The target was the tetracyclin repressor-like MT0489/Rv0472c C-terminal domain-containing protein from Mycobacteriales.

Target sequence: MSTLLDMITSSLTQNRSRVRLEQVALALLTYMEERTDGFRILMRDQPVSAAEGTYSSLLNEAVNQVAHILGGDFERRGFDTSLATMYAQALVGMVATAATWWLDEREPSKEVVAAHLVNLCWNGLTHLEADPQLASEWPSGAAT

Starting binder sequence: MSERLRRRINRVVREIRREVEDDDEDDAAAVIILATLVVQLLVFEDRFEELEEEIDDDDDDDDN

The predicted pose of the binder on its target:
Amino acid sequence: MSTLLDMITSSLTQNRSRVRLEQVALALLTYMEERTDGFRILMRDQPVSAAEGTYSSLLNEAVNQVAHILGGDFERRGFDTSLATMYAQALVGMVATAATWWLDEREPSKEVVAAHLVNLCWNGLTHLEADPQLASEWPSGAAT
Amino acid sequence: MSERLRRRINRVVREIRREVEDDDEDDAAAVIILATLVVQLLVFEDRFEELEEEIDDDDDDDDN
Repeated sequence: MSTLLDMITSSLTQNRSRVRLEQVALALLTYMEERTDGFRILMRDQPVSAAEGTYSSLLNEAVNQVAHILGGDFERRGFDTSLATMYAQALVGMVATAATWWLDEREPSKEVVAAHLVNLCWNGLTHLEADPQLASEWPSGAAT
Repeated sequence: MSERLRRRINRVVREIRREVEDDDEDDAAAVIILATLVVQLLVFEDRFEELEEEIDDDDDDDDN
């Protein structure tokens, strides 16, 4: 009885978290869609390079915050915390690039883009290997 | 970056961490993804508020 109720509650909590992630991804794309011309100016109008206030310098704070969260998670899981910034750059950059690309294309729908971005991030982070090796360095048993 | 944006980001990150238990691997992934999306949205919102004032002025002139 209580074990079954615990399993149901855990499943609902997990589903709610995934749904919330998808809703936030939709909100990001909707915000950019509603402000398309502004975002095009923001990304095109690069002042003299390395100038404060550029789009890429604004994303640096996002990277720093995500890296801090990743560092805590990596430490708990025994991962190399010195890699947290690299992962943060990848995650933030992937979302920003995909969203700005979609803003020009408008296909697939923003619902499809949001679902696939969350799917990619979720499956990557939940199955992250602590010490991945290049496939060329694997034992030969991987070649079937 | 404005000090207001930095405070909003820090507040949101603390709230995200509070909502998620750290000993669940799936919860950690949720926190990281949520932070990635929300922090990026806050950065865009902050920058866009400045840009919006510029665009509104231009739009008024362009109708002529």

All structures, and all judgments of whether binding rose, fell or held, were computed rather than measured.

The first variant carried the binder mutations D22E and L37F, and in predicted binding it neither gained nor lost against the starting sequence. In the binder's second helix, Phe37 kept the leucine's contacts with the target's Val24, Ala25 and Val95 and also reached Leu28 and Val118, suggesting room for a ring but little reward. Position 22, in the first helix, made no lasting contact in either form. The starting sequence remained the parent.

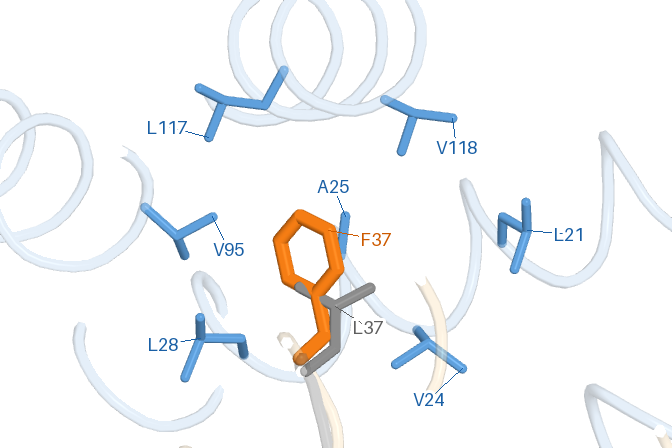
L37F is shown near target Val24, Leu28 and Val95, with the old side chain gray, the new one orange and target residues blue. Throughout, dashed lines are the polar contacts of just the one model drawn; a bond that most other predictions lack is treated as absent in the text.

With E25D and L41I, binding was expected to be neither stronger nor weaker, and the parent sequence stayed. Asp25, in the binder's connecting loop, preserved the salt bridge to target Arg77. In the second helix, Ile41 still lay against target Leu28 but lost Tyr31.

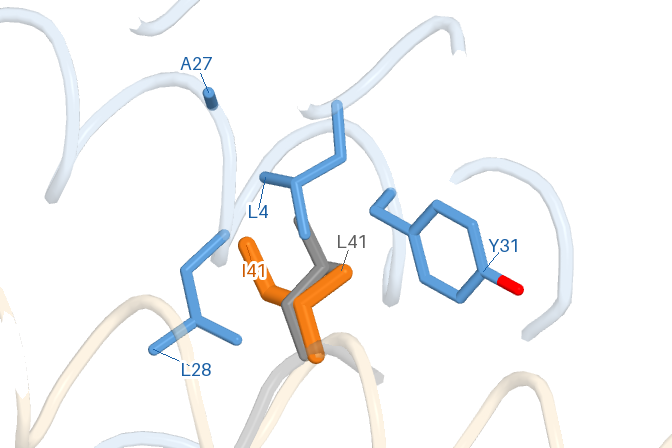
L41I is shown with target Leu4, Ala27, Leu28 and Tyr31.

The variant with E25S and F44Q gave a predicted loss of affinity and was discarded. It could not be placed reliably on the target, so its contacts were unknown. In the parent sequence, Glu25 had paired with target Arg77, while Phe44, in the second helix, had rested among target Leu28, Met32, Phe39 and Tyr55. Removing the charge or putting a polar amide into that hydrophobic pocket could each have been costly.

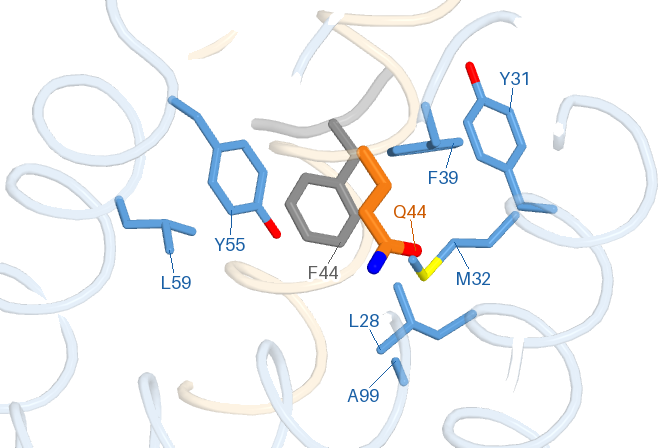
F44Q is laid onto the parent's pose among target Leu28, Met32, Phe39 and Tyr55.

For R17E and E45D, the model expected binding to hold, and neither was retained. Glu17, in the first helix, removed a positive charge from beside target Arg76 but only grazed Ile69. Asp45, in the second helix, kept contact with target Tyr31, formed a hydrogen bond to it and reached Leu4. These apparently favorable changes brought no net benefit.

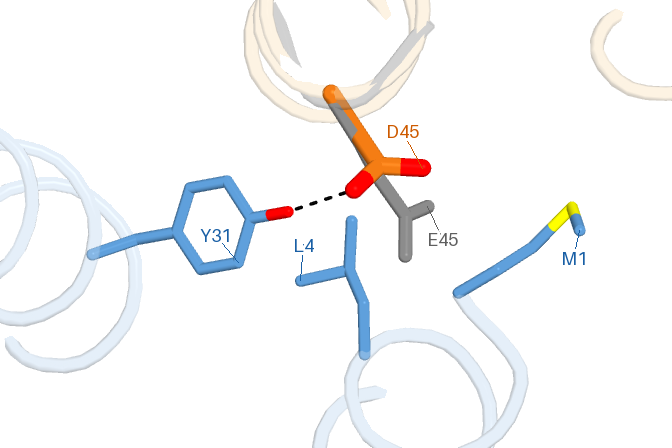
E45D is shown with target Met1, Leu4 and Tyr31.

L34V and F48L made for an essentially unchanged binder in the prediction, leaving the parent sequence in place. Both shrank side chains in the second helix: Val34 kept target Leu21 but lost Val24, and Leu48 kept Arg35 and Gly38 but lost Tyr31. Modest trimming appeared tolerable in this setting.

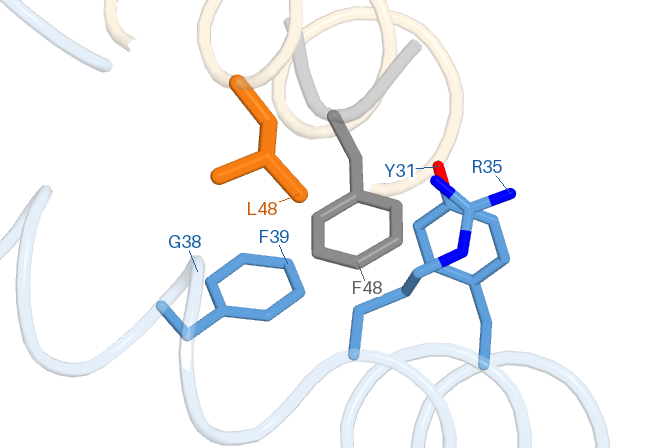
F48L is shown with target Tyr31, Arg35, Gly38 and Phe39.

In terms of computed binding, D22I and T36V were level with the parent sequence and were not adopted. Ile22 only brushed target Arg76. Val36, which exchanged a hydroxyl for a methyl in the second helix, added target Val66 and Val95 to the threonine's partners, Leu91 and Val92. However, binder Leu37 lost target Val95 and binder Gln40 lost Ala96, so packing may simply have been redistributed.

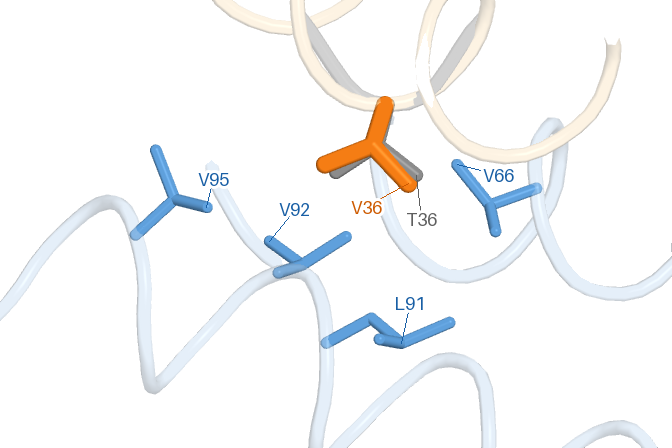
T36V is shown with target Val66, Leu91, Val92 and Val95.

There was reason to expect stronger binding from A28S and A30E. Both alanines, near the start of the second helix, had scarcely reached the target. Ser28 now formed a hydrogen bond with target Asp73, while Glu30 lay against Leu21, hydrogen-bonded to Ser17 and made a salt bridge with Arg20. Binder Asp23 also paired with that arginine. Matching these polar groups probably explained the gain, although the two mutations were not separated. This variant became the parent sequence.

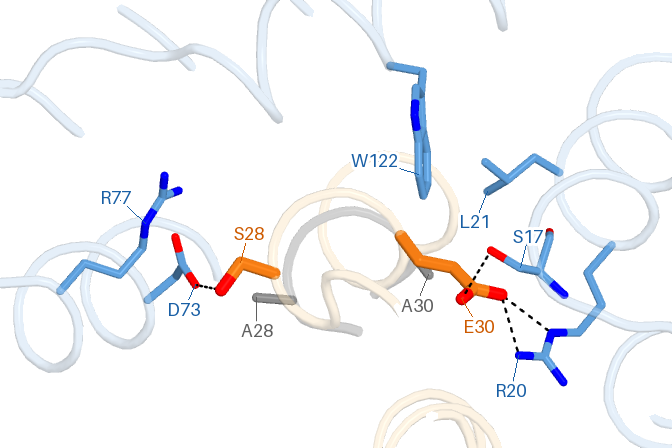
A30E and A28S are shown with target Ser17, Arg20, Leu21 and Asp73.

The variant with L41R and E45K lost predicted affinity and was set aside. Of the leucine's target partners, Leu4, Ala27, Leu28 and Tyr31, Arg41 retained only Leu28. Lys45 stayed against target Tyr31 but lost Leu4. This largely nonpolar patch offered neither positive charge a salt bridge, which may account for the decline.

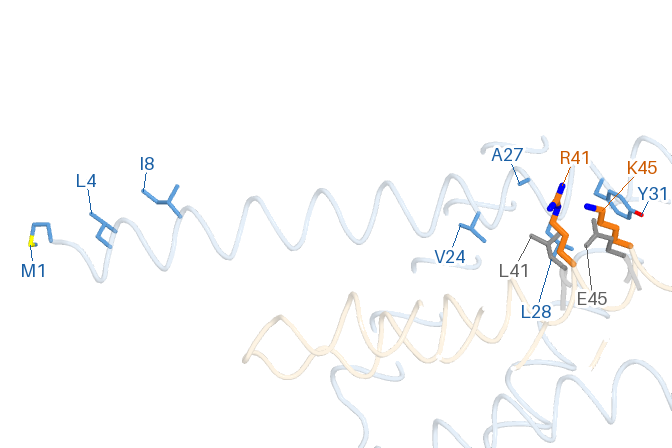
L41R and E45K are shown with target Leu4, Ala27, Leu28 and Tyr31.

For I33Y and F48G, the model expected binding to fall sharply, and the parent sequence was kept. No dependable bound structure emerged. In the second helix, Ile33 had fitted among target Leu21, Cys121, Trp122 and Leu125, where tyrosine may have been too bulky. Glycine at position 48 removed a ring that had covered target Tyr31, Arg35, Gly38 and Phe39, and may also have loosened the helix.

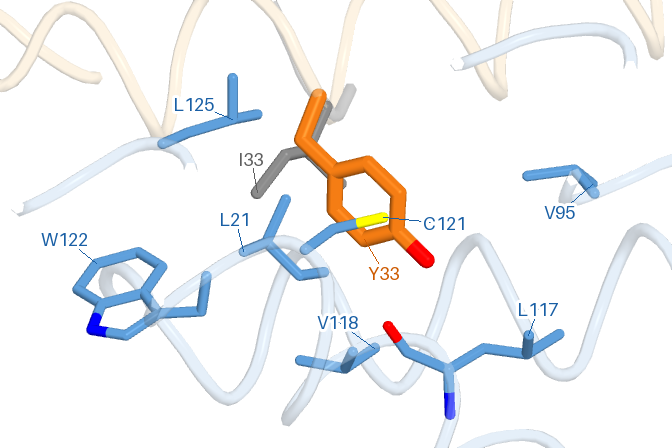
I33Y is shown with target Leu21, Cys121, Trp122 and Leu125.

M1R and F44V made for a worse predicted binder and were rejected. At the binder's N-terminus, Arg1 lost the methionine's contact with target Glu61 and found no stable partner. Val44 kept target Tyr31 and Phe39 but no longer reached Leu28, Met32, Tyr55 or Leu59. Together with the F44Q variant, this suggested that the pocket needed a large ring, although neither mutation was tested alone.

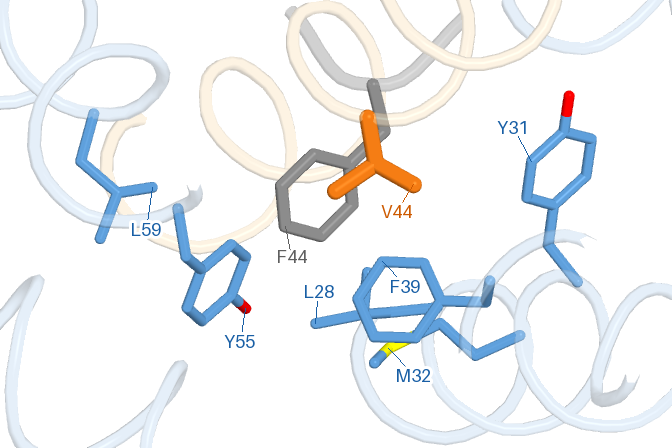
F44V is shown with target Leu28, Tyr31, Met32, Phe39, Tyr55 and Leu59.

In modelled binding, V12I and D23W, both in the first helix, were a step backward and were dropped. Ile12 settled against target Leu5, which valine had only skimmed. Trp23 lay against target Arg76, giving up the aspartate's salt bridge to Arg20. That loss may have contributed, but binder Glu19 now paired with target Arg20, so the contacts did not fully explain the result.

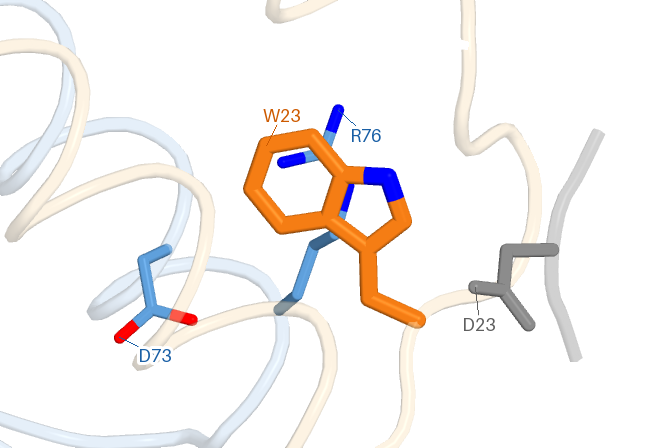
D23W is shown near target Asp73 and Arg76, with the old binder laid onto the new pose.

M1R and I9M were expected to weaken binding, so the parent sequence stood. Met9, in the first helix, extended the isoleucine's contact with target Gln65 to Glu61 and Ala62, whereas Arg1 again lost its hold on Glu61. M1R had now appeared in two weaker variants, making it a plausible but unproven cause.

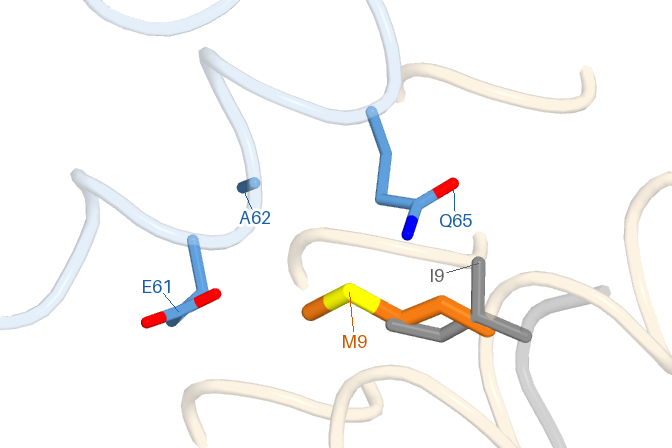
I9M is shown with target Glu61, Ala62 and Gln65.

The variant with V31A and V43Y, both in the second helix, showed a predicted affinity loss and was not kept. Position 31 remained only marginally in touch with target Ile69. Tyr43 retained target Leu58 but exchanged Ala62 for Tyr55. Binder Met1, Asp23 and Gln40 also lost contacts, suggesting that the larger ring may have shifted the binder's seating.

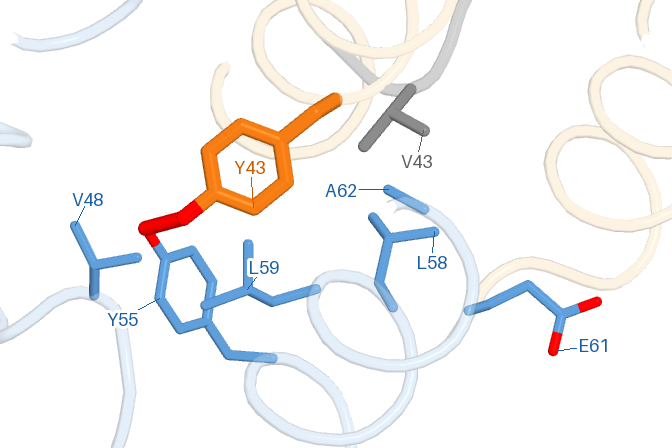
V43Y is shown with target Tyr55, Leu58 and Ala62.

For V39I and L41I, the model expected binding to rise. In the second helix, Ile39 presented a slightly larger hydrophobic side chain to the same target residues, Ala62 and Gln65. Ile41 kept target Leu4, Ala27 and Leu28 and traded Tyr31 for Ile8. A closer fit was plausible, but the contacts offered little explanation, and L41I had earlier brought no gain alongside E25D in the starting sequence. Both mutations entered the parent sequence.

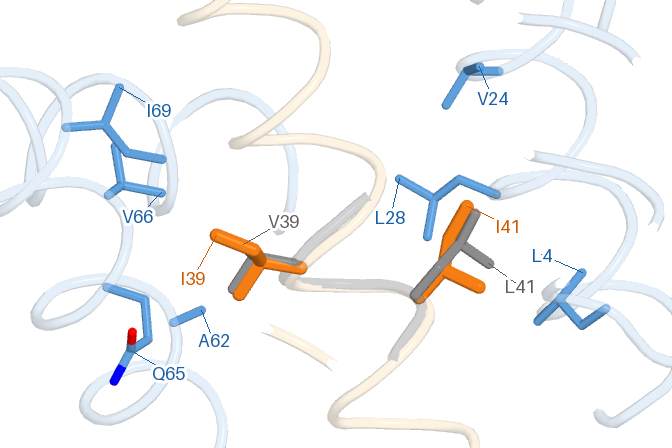
L41I and V39I are shown with target Leu4, Leu28, Ala62 and Gln65.

E45D and F48L made for a poorer binder in the prediction and were not carried forward. Asp45 added a hydrogen bond to target Tyr31. Leu48 kept target Arg35, Gly38 and Phe39 and gained Tyr31 and Leu42, while binder Phe44 lost Tyr31. Each mutation had previously appeared in a neutral variant, and these contacts gave no clear reason for the decline.

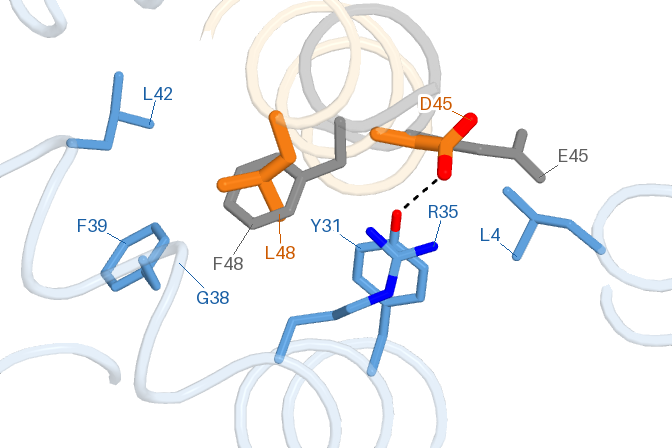
F48L and E45D are shown with target Leu4, Tyr31, Arg35, Gly38 and Phe39.

In predicted binding, F44Y and E45D were an improvement over the parent sequence. Tyr44 lost target Tyr31 but kept a ring against Leu28, Phe39, Tyr55 and Leu59, and formed a hydrogen bond with Tyr55. Asp45 again added its hydrogen bond to target Tyr31. Because earlier variants with E45D had been neutral or weaker, the tyrosine was the likelier contributor, though it was never tested alone. This variant became the parent sequence.

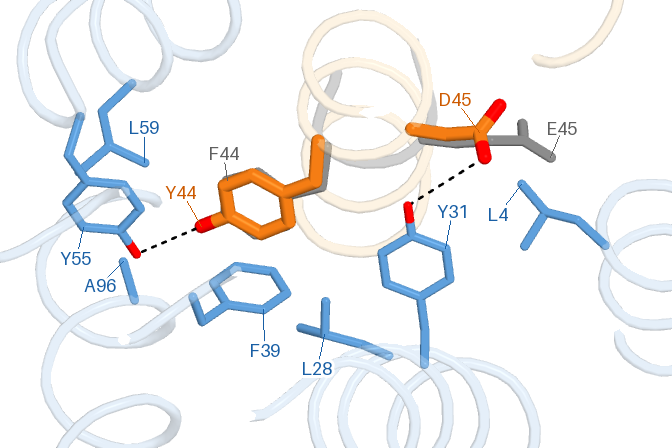
F44Y and E45D are shown with target Leu28, Tyr31, Phe39, Tyr55 and Leu59.

With L37F and Q40L, there was reason to expect little change in binding, and the parent sequence was retained. Phe37 again reached target Leu28. Leu40, one helical turn along, kept the glutamine's contact with target Val95 and exchanged Val92 for Leu28 and Ala96. This already well-covered stretch seemed to gain nothing from added hydrophobicity.

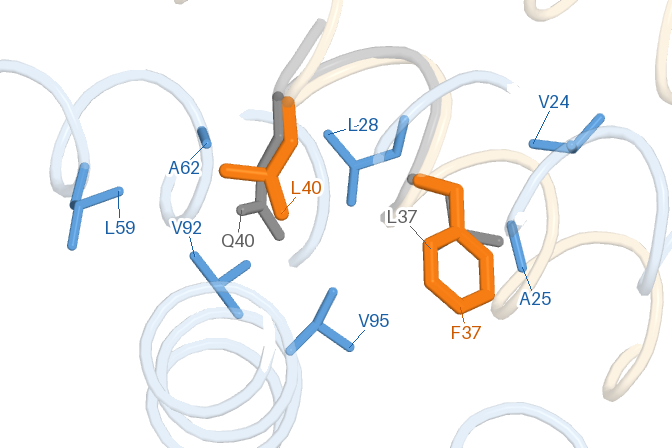
L37F and Q40L are shown with target Val24, Leu28, Val92 and Val95.

The best design therefore combined A28S, A30E, V39I, L41I, F44Y and E45D. It was predicted to bind far better than the starting sequence, with a confidently modelled interface.

Final binder sequence: MSERLRRRINRVVREIRREVEDDDEDDSAEVIILATLVIQILVYDDRFEELEEEIDDDDDDDDN

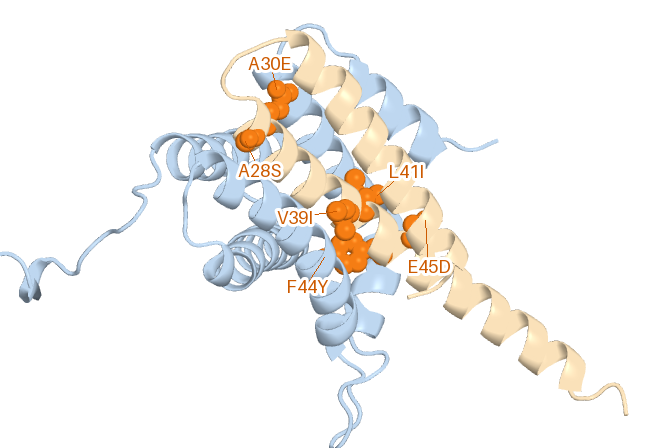
The final complex is shown with the target pale blue, the binder pale orange and the mutated side chains as orange spheres.

Overall, the predictions favored a binder whose second helix carried most of the interface on a largely hydrophobic face. Binder Ile32 and Ile33 covered the region around target Leu125, Thr36, Leu37 and Gln40 met target Val92 or Val95, and isoleucines suited positions 39 and 41. Position 44 appeared to need an aromatic ring, preferably a tyrosine able to hydrogen-bond with target Tyr55, while position 48 was best left as phenylalanine. Polar groups were favored where they had partners: binder Ser28 with target Asp73, Glu30 with Ser17 and Arg20, and, less certainly, Asp45 with Tyr31.

The predictions disfavored variants with positive charges at binder positions 1, 41 and 45, bulky rings at 23, 33 and 43, valine or glutamine at 44, or glycine at 48, although each was seen only in combination with another mutation. Extra hydrophobic contact at positions 36, 37 and 40 brought no predicted advantage.